# Side-chain replacements in a minibinder against FbpC

The surface covered by this binder combined a hydrophobic patch on a helix, exposed backbone along a strand and its adjoining loop, and a scattering of charged and aromatic side chains. It belonged to the bacterial Fe(3+) ions import ATP-binding protein FbpC. All structures and binding effects described here were computed, and none was measured.

Target sequence: MNHTIEVKNVYKSFKNIEVLHDVSLQADKGSICGIIGRNGSGKTVLFKCICGFLQTDRGEIQIEGKAVGRDKSTLSNLGIIIESPGFLRHYSGYKNLGFLMGLNGKPDREKINDVLDLVGLAEQKNKKVGKYSMGMRQRLGIAQAIMEDQNILILDEPMNGLDNQGVEDMRQLLLKLKEKGNTILLASHNQEDIRQLCDSVYEMDLGRIQRK

Starting binder, 70 residues: MSPDEAIREVLRAAAERSGRTGLRQFLVYLLSDGEVRERLEELVEEIARRKGVESALREFARAFRRRFER

Here is the predicted structure of the unmutated complex.
Amino acid sequence: MNHTIEVKNVYKSFKNIEVLHDVSLQADKGSICGIIGRNGSGKTVLFKCICGFLQTDRGEIQIEGKAVGRDKSTLSNLGIIIESPGFLRHYSGYKNLGFLMGLNGKPDREKINDVLDLVGLAEQKNKKVGKYSMGMRQRLGIAQAIMEDQNILILDEPMNGLDNQGVEDMRQLLLKLKEKGNTILLASHNQEDIRQLCDSVYEMDLGRIQRK
Amino acid sequence: MSPDEAIREVLRAAAERSGRTGLRQFLVYLLSDGEVRERLEELVEEIARRKGVESALREFARAFRRRFER
């Protein structure tokens, strides 16, 4: 099996409070791997470790065979939503995506318009993000996560803030990305999202993980 | 923890783990992490009033690299 993401016996504590205890999981190439669990179970801390934002105390994490922490290139291959998406509130969604894309080179106007259309923000692209609803900010967060054709997506509660049609639209988008070969690791508390989307499921409770 | 202390701690973590090629993802993380976001937005907008937002983000990225490459 080709495991795009491998988490091997990971531990993490903050000031002697253990948050992750012996956490292992694998996400297969081209699959959607779901993590369910209550807030405070450790899902977000695990995602921060996978992205390399937090250093593990023990264990190892690999992305496409490269060890997170030792190989500093693992982060640039990831499309990420961790916690709530944040943007420059006085600028439009279009301008925000342009600014972020511009850090890596020349912004691609057509690509930005395509991804905004894909997430259902085409008609609001020139509206300032400070005036976006929670659902519109979430859609913009997904647009920035996929706009540079990242093959690996790390999505923490990507459906938050979306109405019923928005949730269905997002489910279809994630399934299309999987069909194109993307590997998706997502956290959700909504079991219907897990049932409809995920090829594999892990449950996290009190810093421990179990395959379901 | 003060906003400036939180920013320093996050920048230290970034230097240890992300390298130069992950700056966009790290800025996305910084802007989404609630504790430091407002302060970071203020710093970016202060520069942007004089130089435009693209220049401000590049200047912040350049300053970040200088701080953690030496």
């Amino acid at each position: 099996m080709n495991h795009t993401i491998e988490v091997k016996n990971v531990y993490k504590s903050f000031k002697n409070i253990e948050v992750l205890h012996d956490v292992s999981l694998q996400a297969d190439k081209g699959s959607i791997c779901g993590i369910i669990g209550r807030n405070g179970s450790g899902k977000t801390v695990l995602f921060k470790c996978i992205c390399g934002f937090l250093q593990t105390d023990r264990g190892e994490i690999q992305i496409e065979g490269k060890a997170v922490g030792r190989d500093k290139s693992t982060l640039s291959n990831l499309g990420i939503i961790i916690e709530s998406p944040g943007f420059l509130r006085h600028y439009s969604g279009y301008k925000n995506l342009g600014f972020l894309m511009g850090l890596n080179g020349k912004p691609d106007r057509e690509k930005i318009n395509d991804v905004l259309d894909l997430v259902g923000l085409a008609e609001q692209k020139n509206k300032k993000v400070g005036k976006y609803s929670m659902g519109m900010r979430q859609r913009l967060g997904i647009a920035q996560a996929i706009m540079e054709d990242q093959n690996i997506l790390i999505l923490d509660e990507p459906m938050n803030g979306l109405d019923n049609q928005g949730v269905e639209d997002m489910r279809q988008l994630l399934l299309k990305l999987k069909e194109k070969g993307n590997t998706i690791l997502l956290a959700s508390h909504n079991q219907e999202d897990i049932r409809q989307l995920c090829d594999s499921v892990y449950e996290m409770d009190l810093g421990r993980i179990q395959r379901k | 923890m003060s906003p400036d202390e939180a920013i320093r701690e996050v920048l230290r973590a970034a230097a240890e783990r992300s390298g130069r090629t992950g700056l966009r993802q790290f800025l996305v993380y910084l802007l989404s992490d609630g504790e430091v976001r407002e302060r970071l937005e203020e710093l970016v907008e202060e520069i942007a009033r004089r130089k435009g937002v693209e220049s401000a983000l590049r200047e912040f990225a350049r300053a970040f690299r200088r701080r953690f490459e030496r």

From helix 2 of the starting binder, R24 formed a salt bridge with target E148, Q25 hydrogen-bonded to target backbone, V28 lay against target L100 and Q144, and Y29 met target K48 and F53. Helices 3 and 4 reached target L88, Y91 and F99. Each round was built on and compared with the best design so far, called the parent.

## Round 1: F68L

F68L, in binder helix 4, was predicted to favor binding and was carried forward. Neither phenylalanine nor leucine kept a lasting contact with the target, so the contacts did not explain the gain.

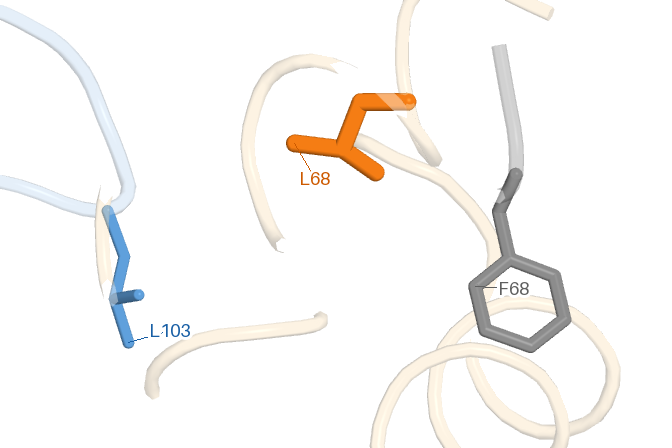
F68L near target L103, with the old binder laid onto the new pose, the old side chain in gray, the new in orange and target residues in blue. The close-ups each come from a single predicted structure, whose polar contacts are dashed; only those that persist from model to model count as bonds in the text.

## Round 2: Y29R+E54A+L57Y

The Y29R+E54A+L57Y variant was predicted to associate less readily than the parent and was dropped. It could not be placed reliably on the target. Of the three binder residues, only Y29 had made steady contact in the parent. An arginine there might have been repelled by target K48, but the replacements were not separated.

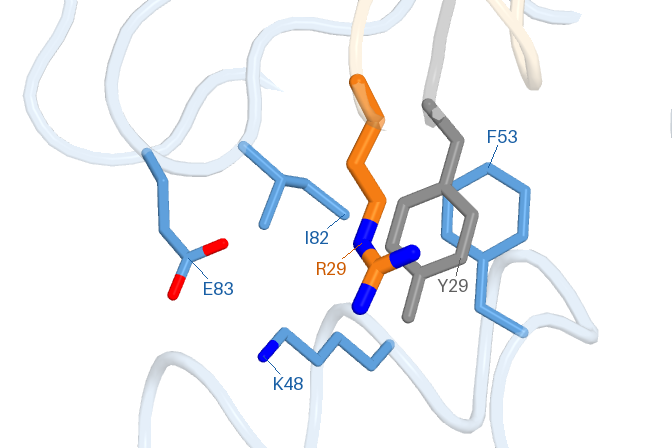
Y29R with target K48, F53, I82 and E83.

## Round 3: S32W

As a result of S32W, predicted affinity fell sharply, and the parent stayed. The serine, in helix 2, had only grazed target loop residues I82, E83, S84 and G86. The variant had no dependable pose, perhaps because a bulky indole could not fit so near that loop.

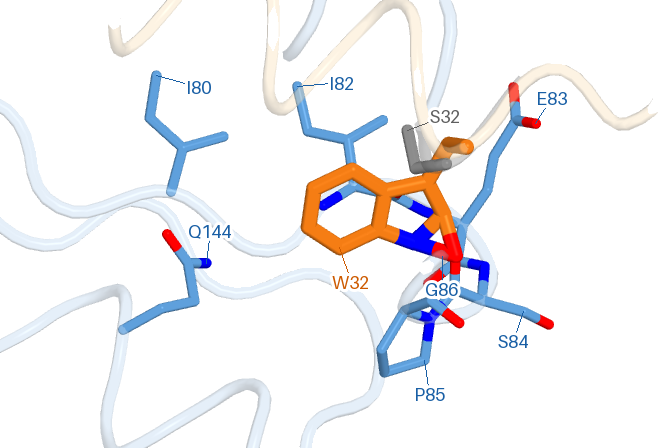
S32W with target I80, the I82 to G86 loop and Q144.

## Round 4: R24K+Y29L+L57I

The R24K+Y29L+L57I variant performed worse than the parent in the predictions and was set aside. Binder K24 kept the salt bridge to target E148 but lost target M147. Binder L29 still touched target F53 but no longer K48, and binder Q25 let go of target S76. Position 57 made no steady contact before or after.

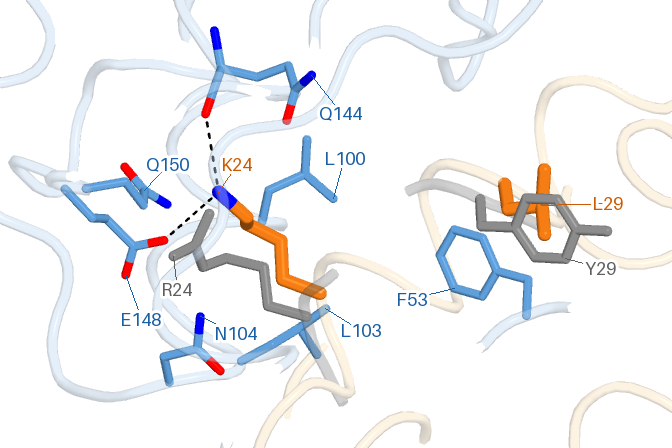
R24K and Y29L with target F53, L100, Q144 and E148.

## Round 5: E54P

The predicted binding of E54P was judged about equal to that of the parent, which was retained. Neither residue at this helix 4 position engaged the target, and a new contact between binder L27 and target F99 brought no clear advantage.

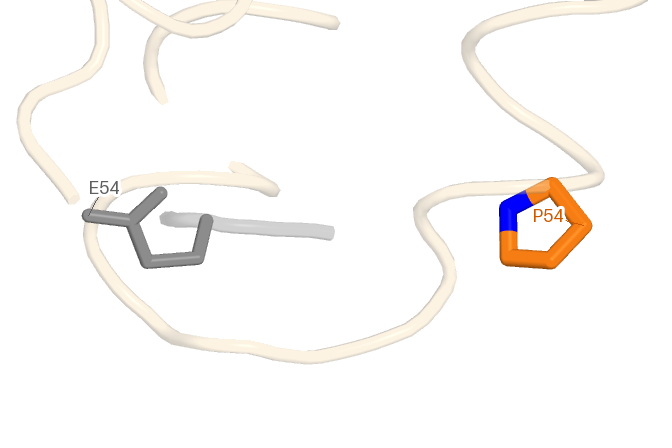
E54P, with the old binder laid onto the new pose and no target residue close enough to draw.

## Round 6: Y29L

Put simply, Y29L made the modelled binder stick less tightly, and it was not kept. The variant's placement was uncertain. Tyrosine had spanned target K48 and F53, and its broad ring probably suited the lysine's aliphatic stem and the phenyl ring better than leucine did. This replacement may also have contributed to the loss in round 4.

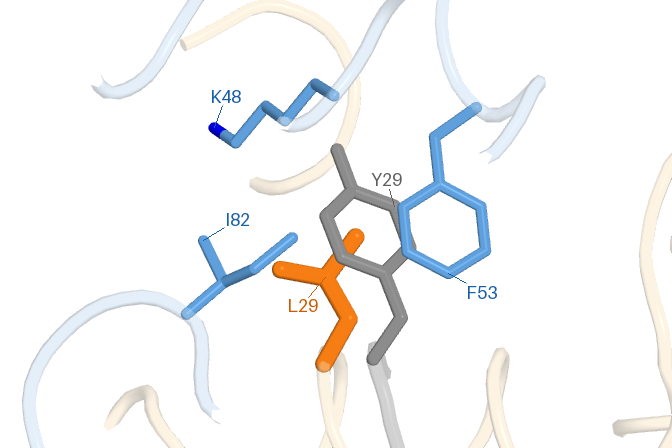
Y29L with target K48, F53 and I82.

## Round 7: F60K

F60K, in helix 4, was predicted to disfavor binding and was discarded. Binder F60 had no steady target contact in this parent, and the variant gave no reliable pose. The contacts offered no explanation, though a charge here could have disturbed the binder's own hydrophobic packing.

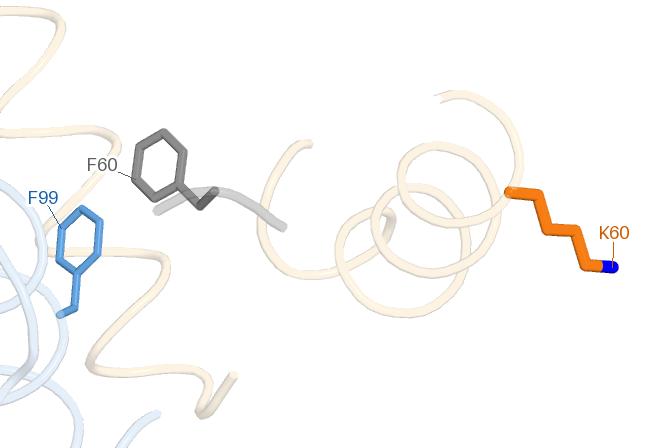
F60K near target F99, with the variant laid onto the earlier design's pose.

## Round 8: E41R+L57H

The E41R+L57H variant was expected to associate less readily, so the parent stood. Binder E41 had rested against target L88 and R89 and formed a salt bridge with the latter. Reversing its charge plausibly turned attraction into repulsion, although the uncertain pose and the second replacement left the cause open.

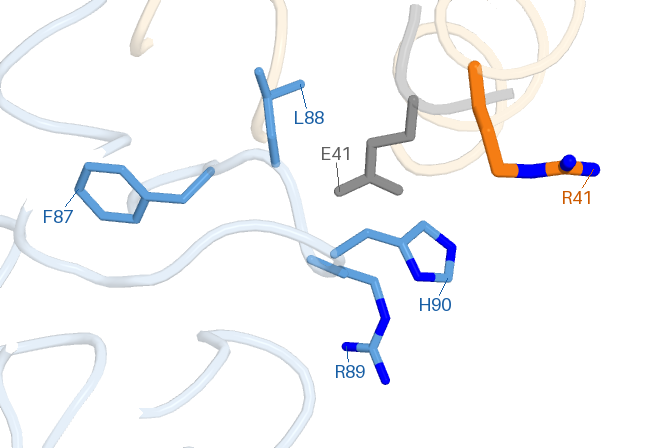
E41R with target F87, L88, R89 and H90.

## Round 9: R24K

With R24K, predicted affinity roughly held, and the parent kept its arginine. Lysine lost packing against target M147 and E148, but preserved the L100 contact and the E148 salt bridge and added a hydrogen bond to the target Q144 backbone. Either long, positive side chain apparently served in this parent.

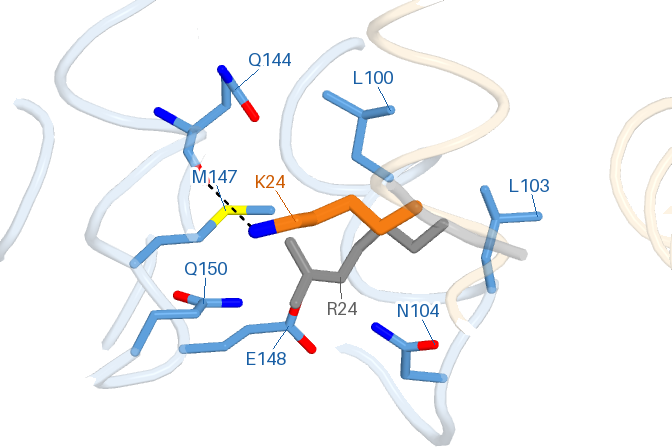
R24K with target L100, Q144, M147 and E148.

## Round 10: Q25N+L27M

The Q25N+L27M variant outperformed the parent in the predictions and took its place. Binder N25 kept the hydrogen bond to the target L78 backbone, traded the one to S76 for one to L75, and touched target I80. Binder L27 had reached only target L103, whereas the longer, flexible methionine spread across F99, L100 and L103.

Elsewhere, binder D4 gained a hydrogen bond to target Y91, and the binder R70 backbone gained one to target K48. Either replacement, or both, could have supplied the benefit.

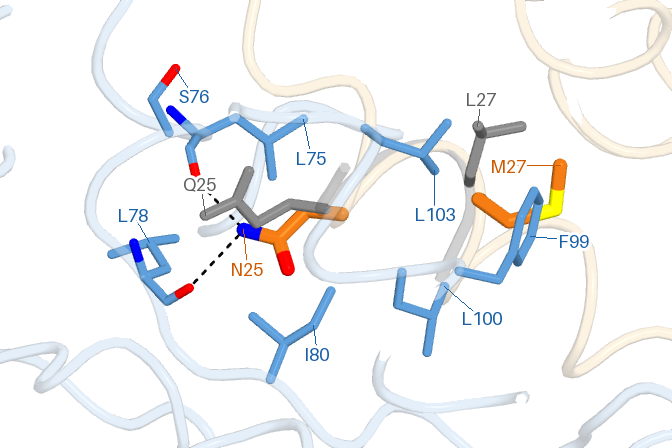
Q25N and L27M with target L75, L78, I80, F99, L100 and L103.

## Round 11: R20Q

The computed binding of R20Q was judged better, and it became the parent. In this binder loop, glutamine preserved the hydrogen bond to the target G52 backbone and added packing against target F53, which may have helped. Binder R24 also gained a hydrogen bond to the target L78 backbone, while binder N25 released target L75.

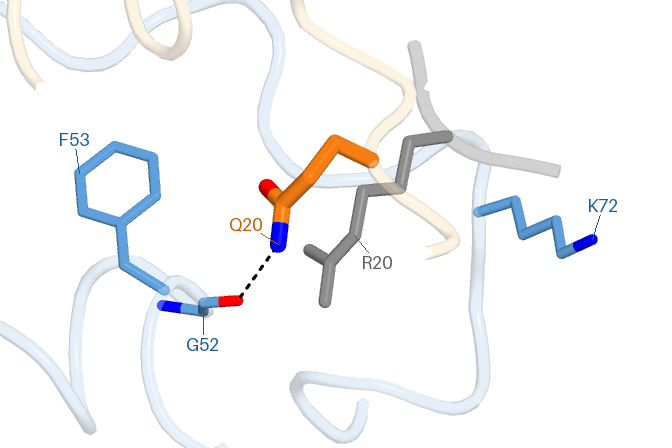
R20Q with target G52, F53 and K72.

## Round 12: L23W

L23W was predicted to make the binder stick far less tightly and was rejected. This loop leucine had only brushed target L103, and tryptophan merely brushed L103 and N104. Binder D4 exchanged its hydrogen bond to target Y91 for a salt bridge to K95, and binder Q20 lost its bond to target G52. The added bulk seemed to unsettle other contacts while contributing little itself.

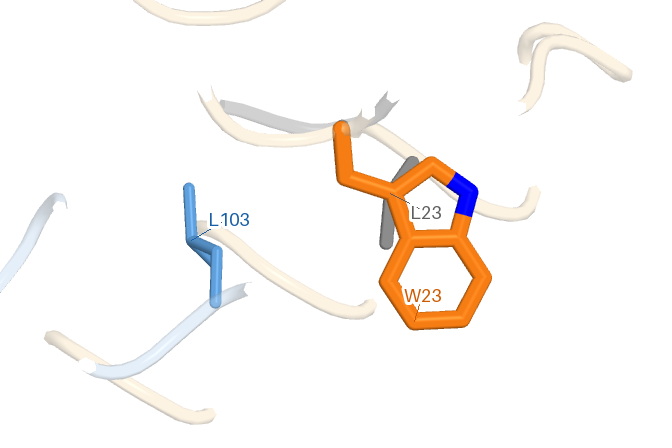
L23W with target L103.

## Round 13: R8I+L23D+R67Y

R8I+L23D+R67Y favored binding in the model, and all three were carried forward. The binder shifted on the target. Binder position 8 gave up target F99 and L103, while D23 lightly touched target L75 and S76. Binder R67 had paired with target E83 but also sat near the like-charged K48, and tyrosine did neither.

Binder R24 gained packing against target L103 and N104 and a hydrogen bond to the Q144 backbone. That closer fit, or relief of charge repulsion, may have helped, but no single replacement could be credited.

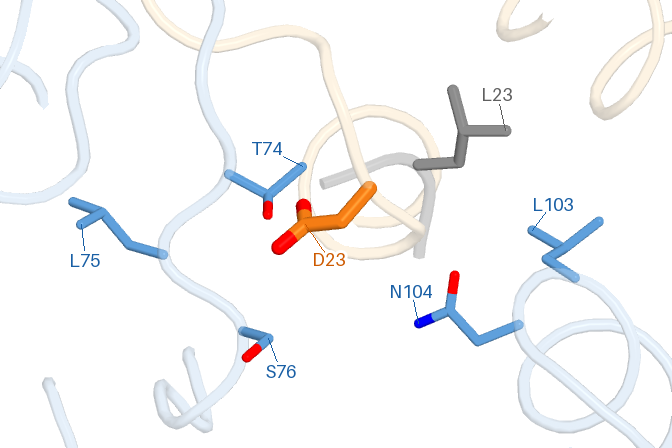
L23D with target T74, L75, S76, L103 and N104.

## Round 14: R24K+Y29L+E41D

The R24K+Y29L+E41D variant was predicted to associate far less readily and was dropped. This time binder K24 lacked the salt bridge to target E148, and binder L29 again missed target K48. The shorter D41 still touched target L88 and R89, but both it and binder E38 lacked the parent's salt bridges to R89. These losses probably added up.

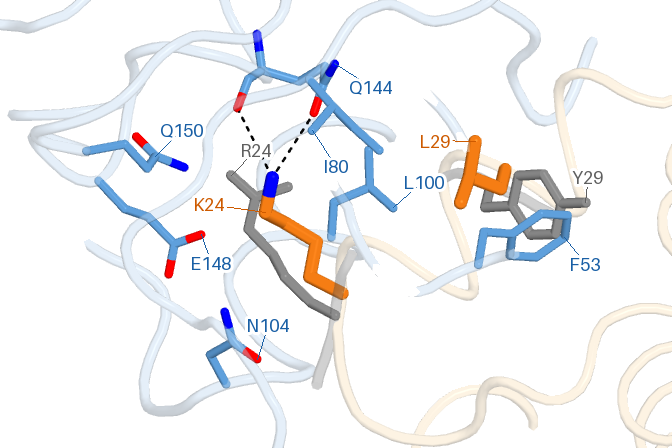
R24K and Y29L with target F53, L100, N104, Q144 and E148.

## Round 15: G34P+R66E

Following G34P+R66E, computed affinity decreased steeply, and the parent remained. Neither position held the target before or after, yet the pose moved and binder R24 lost target L103, N104 and its bond to the Q144 backbone. The effect was presumably indirect, through a constrained backbone in helix 3 or a reversed charge in helix 4.

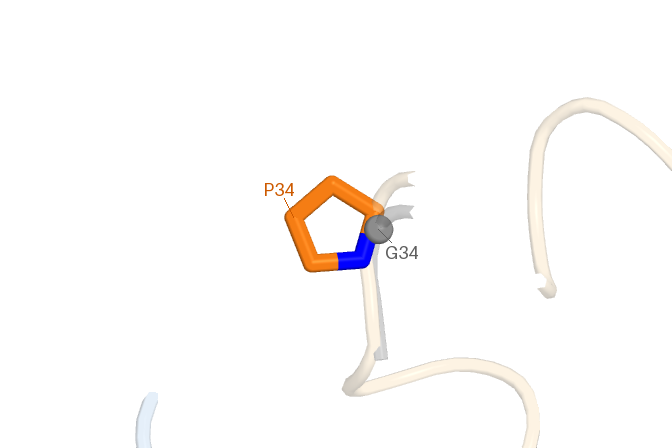
G34P, with no target residue close enough to draw.

## Round 16: S32K+F60A

The S32K+F60A variant performed far worse in the predictions and was not adopted. Binder K32 formed a new salt bridge with target E83, but binder E38 and E41 lost theirs with target R89. Binder F60 by now lay against target L88 and F99, and alanine reached only F99. Crowding at position 32 and lost hydrophobic bulk at 60 were both plausible causes.

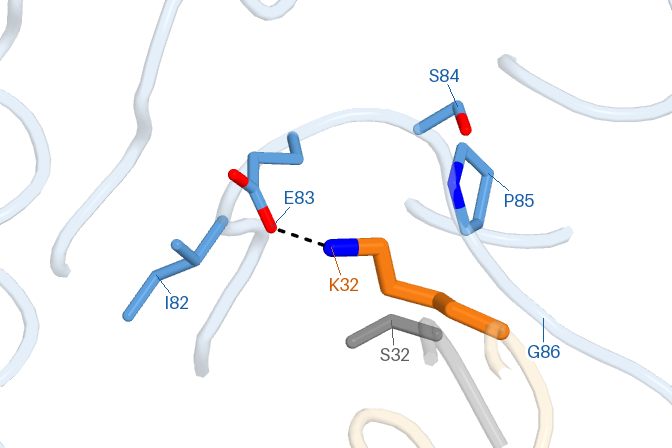
S32K with target I82, E83, S84, P85 and G86.

## Round 17: A56E

The predicted binding of A56E was judged much worse, and the parent was kept. The helix 4 alanine had just touched target Y91, whereas glutamate found no steady partner. The pose shifted, and binder R24 again lost target L103, N104 and its bond to the Q144 backbone. A larger, charged side chain may have been hard to accommodate there.

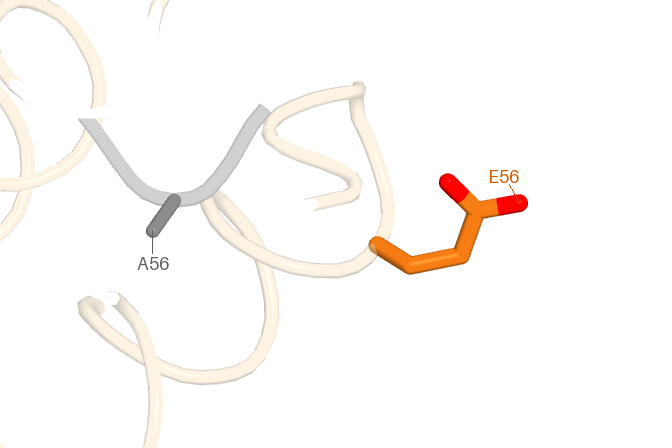
A56E, with the old binder laid onto the new pose and no target residue close enough to draw.

## The final design

The best design came from round 13 and carried R8I+R20Q+L23D+Q25N+L27M+R67Y+F68L. Its predicted binding was far better than that of the start, and its interface was modelled with confidence.

Final sequence: MSPDEAIIEVLRAAAERSGQTGDRNFMVYLLSDGEVRERLEELVEEIARRKGVESALREFARAFRRYLER

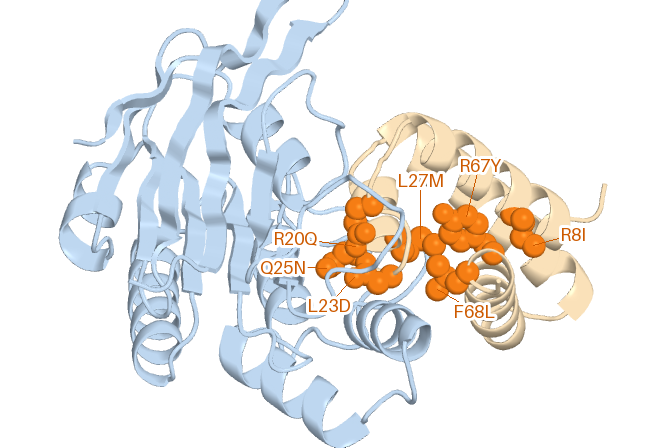
The whole final complex, with the target in pale blue, the binder in pale orange and side chains that differ from the start as orange spheres.

## What this target wants from a binder

The predictions favored an interface centered on binder helix 2, with a long, positive side chain at 24 for target E148 and an aromatic ring at 29 for target K48 and F53. Hydrophobic M27 and V28 covered the patch around target L100, while the neutral amides Q20 and N25 bonded to exposed target backbone. N25 and M27 were supported only as a pair. On helix 3, glutamates at 38 and 41 paired with target R89. On helix 4, hydrophobic residues at 53, 57, 60 and 64 covered target L88, Y91, F99 and L103.

The predictions disfavored tryptophan at binder positions 23 and 32, leucine at 29, lysine at 60 and glutamate at 56. Combinations that shortened or reversed the charged side chain at 41 also fared poorly, as did G34P+R66E, which showed that positions with no target contact could still alter the modelled fit.